The target is an S1 RNA-binding domain-containing protein from Streptomyces.

Target sequence: MKKFEHDSPRALLETLQPGQVCKGVVSSVADFGVFVDLGGAVGIVDVPNLSWRRFDHPSQVAHKGQEVVATVLSVDLEREQASLSIKELQQDPFIDFARSRFGSTTSGPVIKIAPIGAFIRLEDEWVGLLPISELGGSGRTVGVGDTLNVKITYINMENRQVALSLSSASTNSD

Starting minibinder: SDAALVKQFIQRMLSLIDQHVKTNDPLERARLIEQIYDAHRQFVAAHPQLKDAATETLDSVKEFLGIDQ

All structures and binding outcomes here are computed predictions, not measurements.

## Trial 1: E56A

Binder Glu56, in helix 3, rests against the target's Pro115. Shortening it to alanine is predicted to be harmless, and the starting design remains the baseline. Ala56 only grazes the proline, so the fuller contact seems to contribute little.

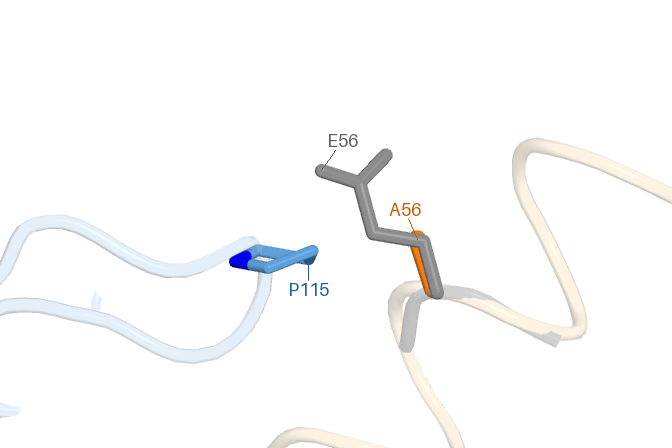
E56A beside target Pro115, with the old side chain in gray, the new one in orange and target residues in blue. In every panel, a dashed line is a polar contact in that particular model; some don't hold up in repeat predictions, and the text doesn't count them.

## Trial 2: H20I

His20, in binder helix 1, lightly brushes target Asn156, Asn159 and Gln161. With isoleucine there, the modelled interface improves, and H20I joins the baseline. Ile20 merely skims Asn156, but binder Leu65 gains a backbone hydrogen bond to target Gln161. The benefit may be indirect, with a nonpolar side chain helping the helices settle against the target.

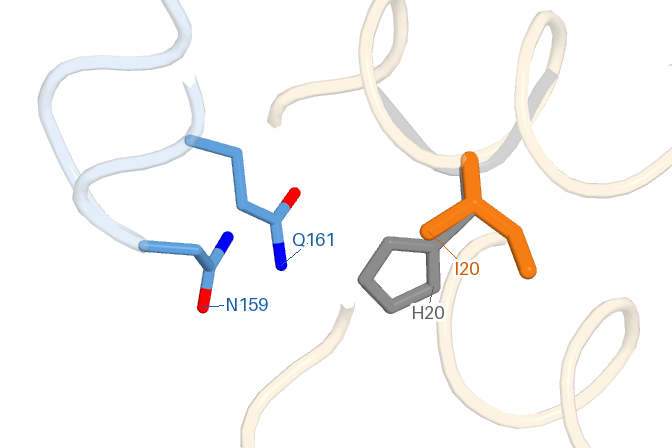
H20I with target Asn159 and Gln161.

## Trial 3: I10W and R29S

Binder Ile10 lies against target Pro115, while Arg29, in binder helix 2, contacts target Asn159 and hydrogen-bonds to Gln161. The double mutant ranks far lower and is dropped. It cannot be placed reliably on the target. Tryptophan may be too bulky, and serine too short to replace arginine's contacts, but the effects cannot be separated.

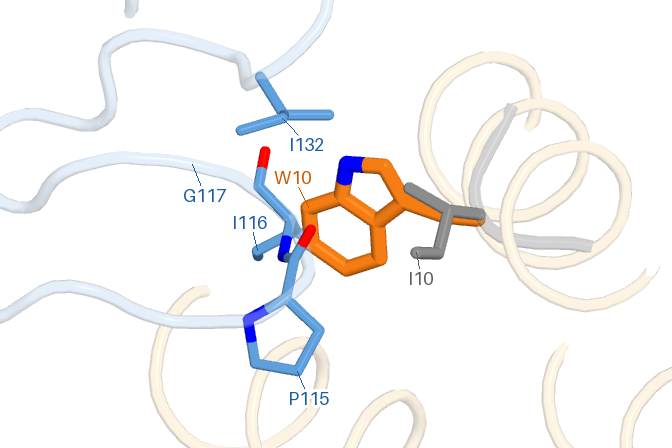
I10W laid onto the earlier design's pose, with target Pro115, Ile116, Gly117 and Ile132.

## Trial 4: A3K

Ala3, near the binder's N-terminus, has no lasting contact with the target. Lysine ranks about the same and is not kept. It makes no stable contact either, as expected for a position outside the interface.

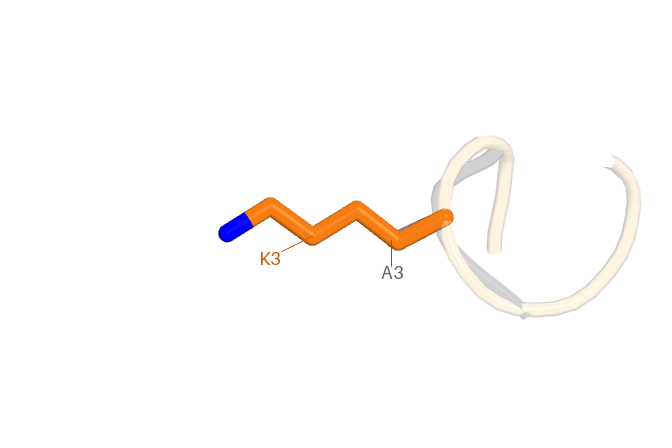
A3K, with no target residue near enough to draw.

## Trial 5: Q11W and K22Y

In binder helix 1, Gln11 grazes target Ser133 and Lys22 lies against target Tyr154. Together the mutations are predicted to weaken binding greatly, so the baseline stands. Trp11 presses on Ser133 and Tyr22 still meets Tyr154, but target Gln161 loses its contact with binder Val21 and its hydrogen bond with binder Leu65. One or both aromatic rings may shift the binder as they fit in.

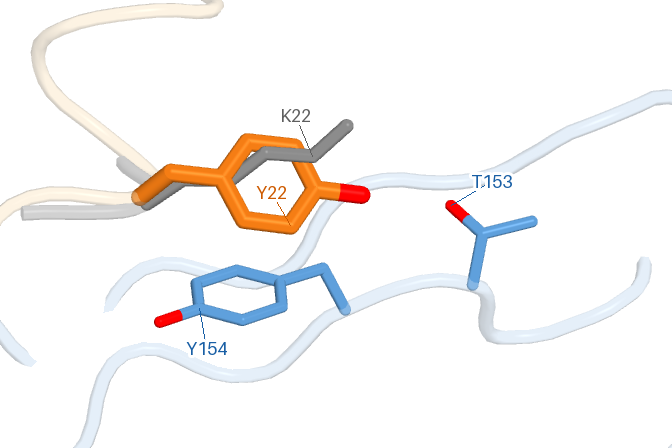
K22Y with target Thr153 and Tyr154.

## Trial 6: V21K and K22Y

Binder Val21 touches target Gln161 and makes a backbone hydrogen bond to target Asn156, while binder Lys22 meets target Tyr154. The modelled interface deteriorates with this pair, and neither is kept. Both new residues lean on Tyr154, and the backbone bond from position 21 moves there too. Binder Thr23 loses its backbone bond to Asn156, and binder Arg29 leaves target Asn159, suggesting that the end of helix 1 has slipped. K22Y is shared with trial 5, but has not been tested alone.

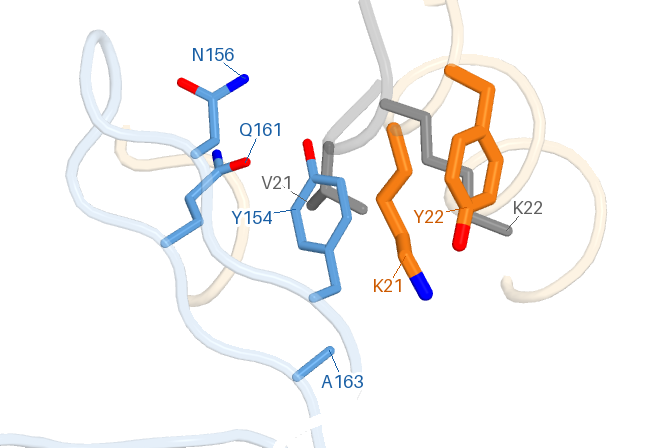
V21K and K22Y with target Tyr154, Asn156, Gln161 and Ala163.

## Trial 7: L14T

Leu14, in binder helix 1, spans the target's nonpolar Ile116 and Pro131. Threonine is predicted to be harmful, so leucine stays. Thr14 keeps Ile116 but loses Pro131; elsewhere, binder Ile17 picks up Ile116 and binder Val21 leaves target Gln161. A shorter, more polar side chain probably covers this hydrophobic patch less well, and threonine is also a poorer helix former.

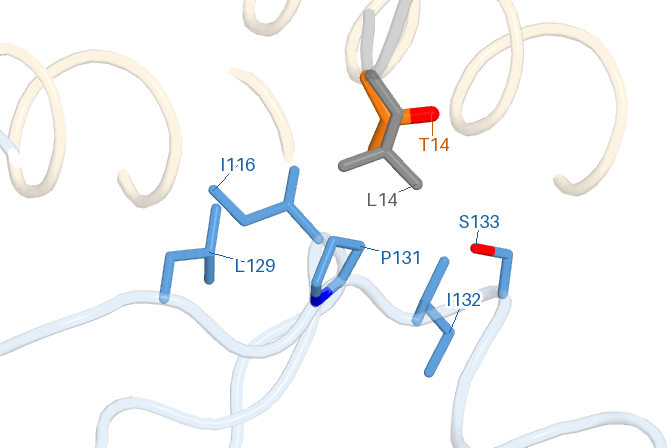
L14T with target Ile116, Leu129, Pro131, Ile132 and Ser133.

## Trial 8: D68N

Asp68 sits in the binder's C-terminal tail, without a regular partner on the target. Swapping it for asparagine leaves the ranking about level, and the baseline is unchanged. Asn68 finds no partner either. Binder Val21 loses target Gln161 at no evident cost, which makes that loss a weak explanation for trials 5 and 7.

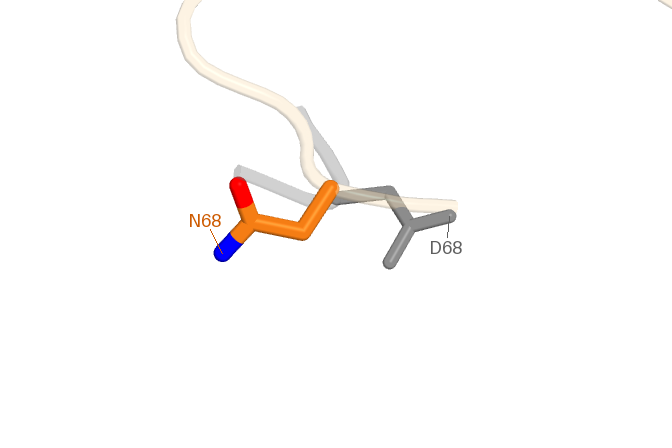
D68N, with no target residue within drawing range.

## Trial 9: D59E

Asp59, in binder helix 3, does not engage the target consistently. Glutamate is predicted to be harmless but is not adopted. It carries the same charge and is just as unengaged, and the contact between binder Val21 and target Gln161 again appears dispensable.

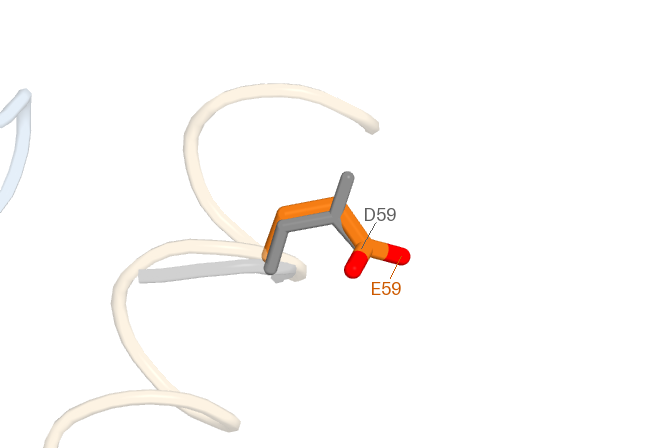
D59E, with no target residue close enough to show.

## Trial 10: S60L

The small Ser60 of binder helix 3 sits against target Ile116. Leucine is predicted to be very harmful and is discarded. No dependable bound arrangement emerges. Although leucine suits isoleucine chemically, there is probably too little room for it where the helix approaches the target's loop.

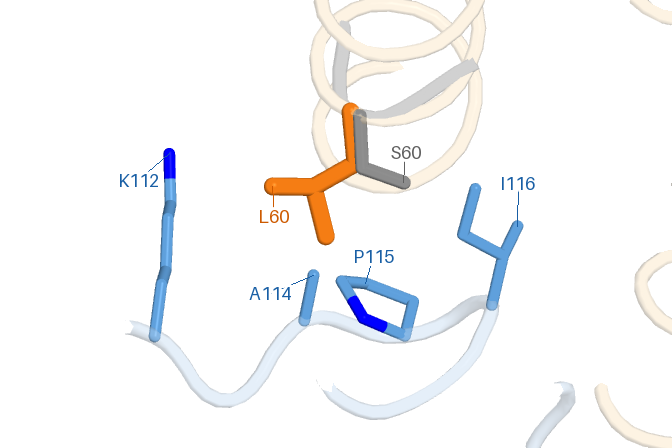
S60L laid onto the earlier design's pose, with target Lys112, Ala114, Pro115 and Ile116.

## Trial 11: E56L and S60E

Binder Glu56 and Ser60, a helical turn apart, touch target Pro115 and Ile116 respectively. This variant ranks far lower, leaving the baseline in place. Its position on the target is too uncertain to assign contacts. Crowding at position 60 would fit both this result and trial 10, though E56L may contribute.

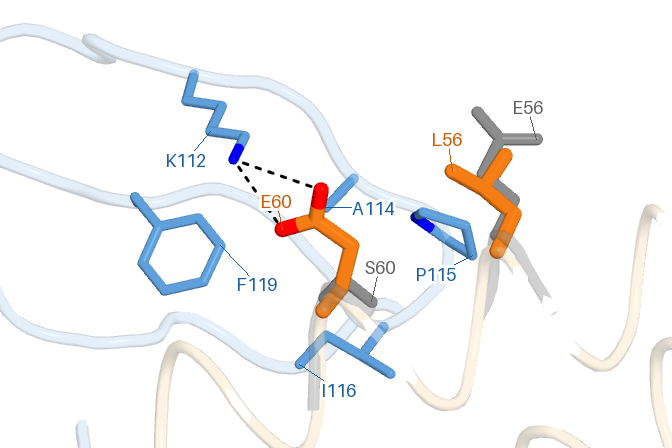
E56L and S60E with target Lys112, Ala114, Pro115, Ile116 and Phe119.

## Trial 12: N24T and T57V

Asn24, in a binder loop, skims target Asn156 and Glu158, and binder Thr57 rests on target Pro115. Predicted binding hardly changes, and neither mutation is carried forward. Thr24 brushes only Glu158, Val57 keeps the proline contact, and binder Val21 again parts from target Gln161. Valine has nearly the shape of threonine, which may explain the tolerance at position 57.

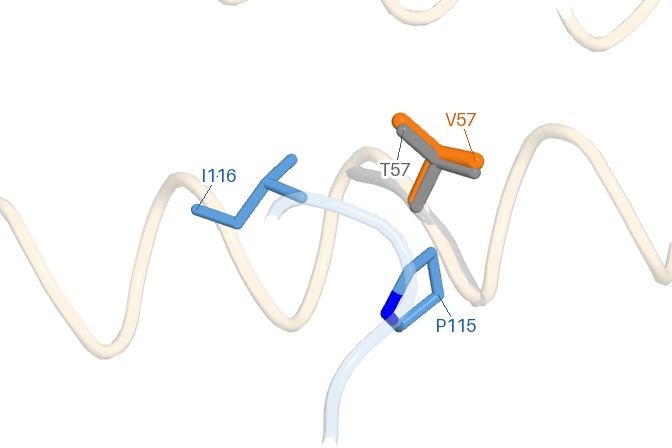
T57V with target Pro115 and Ile116.

## Trial 13: G66N and D68N

Neither Gly66, at the end of binder helix 3, nor Asp68 in the tail has a persistent target contact. Changing both to asparagine is predicted to strengthen binding, and the pair joins H20I in the baseline.

Asn66 still has no regular partner, but the tail now docks. Asn68 lies against target Trp126 and Arg160 and hydrogen-bonds to the backbone of target Val127 and Arg160. Binder Ile67 settles onto target Phe119 and Val127, and binder Gln69 hydrogen-bonds to the backbone of target Asn159.

Since D68N alone makes no difference in trial 8, G66N appears necessary, whether by itself or in combination. Replacing the flexible glycine may steer the tail toward the target, where the Asn68 amide can both donate and accept hydrogen bonds.

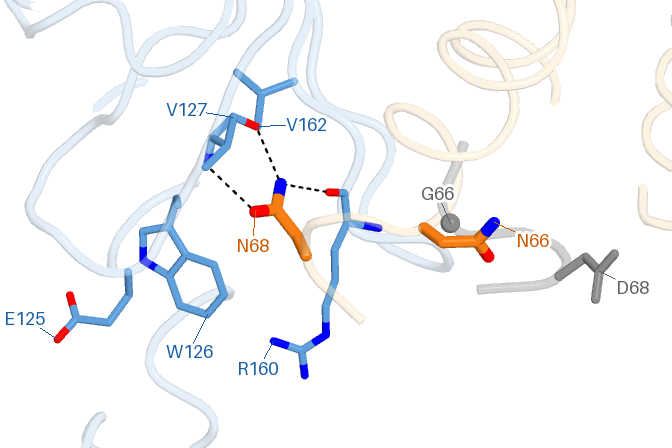
G66N and D68N, with the old binder laid onto the new pose, near target Glu125, Trp126, Val127, Arg160 and Val162.

## Trial 14: E63Q

Glu63, in binder helix 3, contacts target Lys112 and Phe119 and forms a salt bridge with the lysine. The modelled interface holds steady with glutamine, so the baseline keeps Glu63. Gln63 retains both contacts and trades the salt bridge for a hydrogen bond, suggesting that length and polarity matter more here than charge.

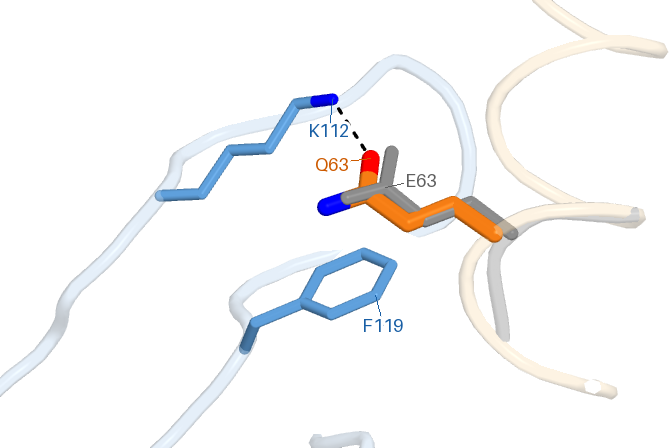
E63Q with target Lys112 and Phe119.

## Trial 15: K22L

Binder Lys22 lies along target Tyr154. Leucine ranks about equally and is not retained. It meets the same tyrosine, so lysine probably contributes through its hydrocarbon stretch more than its charge.

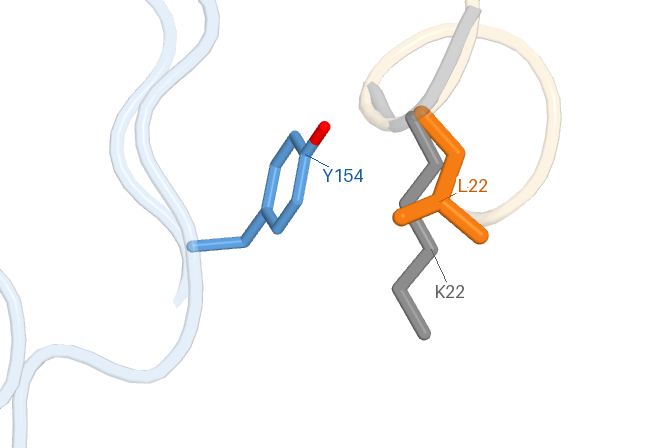
K22L with target Tyr154.

## Trial 16: I20Q and N68E

Binder Ile20 grazes target Asn156 and Gln161, while binder Asn68 ties the tail to target Trp126, Val127 and Arg160. The modelled interface deteriorates sharply, and both mutations are rejected. Gln20 still brushes Asn156, to which binder Asn24 gains a hydrogen bond. However, Glu68 has no stable contact, and binder Ile67 and Gln69 lose those gained in trial 13. Glutamate cannot donate hydrogen bonds as asparagine does, which may release the tail, but losing Ile20 could also matter.

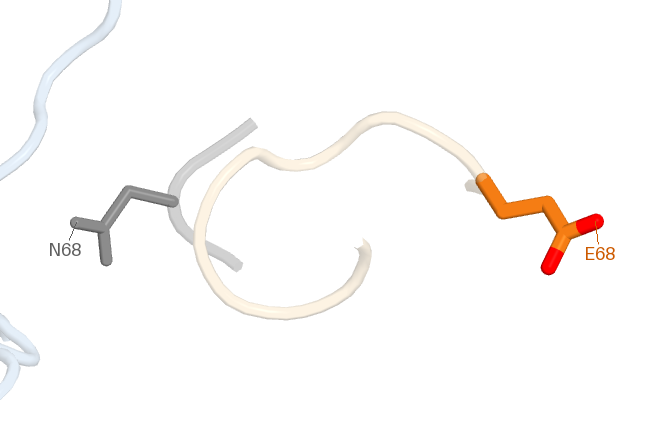
N68E, with the old binder laid onto the new pose and no target residue near enough to draw.

## The final design and what the target wants

The best design is that of trial 13, carrying H20I, G66N and D68N. It ranks far higher than the start, and its interface is predicted with confidence.

Final sequence: SDAALVKQFIQRMLSLIDQIVKTNDPLERARLIEQIYDAHRQFVAAHPQLKDAATETLDSVKEFLNINQ

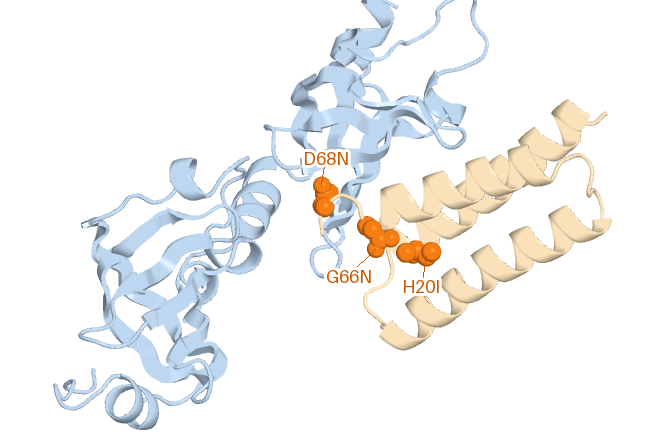
The final complex, with the target in pale blue, the binder in pale orange and side chains that differ from the start as orange spheres.

The predictions favor a close, largely nonpolar fit around target Pro115 and Ile116, supplied by binder Ile10, Leu14, Thr57, Ser60 and Val61. Position 14 does better with a hydrophobic side chain that reaches target Pro131, and position 60 with a small one. Binder Phe64 covers target Phe119, Leu129, Gln161 and Val162, although no trial tests it.

Around this core, the models favor isoleucine at binder position 20 and backbone hydrogen bonds from binder Val21 and Thr23 to target Asn156, and from binder Leu65 to target Gln161. They also favor a docked binder tail, with asparagines at 66 and 68 flanking the nonpolar Ile67. Charge appears optional at binder positions 22, 56 and 63.

The predictions argue against enlarging binder Ser60 or making Leu14 short and polar. Tryptophan at 10 or 11, glutamine at 20, lysine at 21, tyrosine at 22, serine at 29, leucine at 56 and glutamate at 68 also deserve caution, though each is seen only in a double mutant.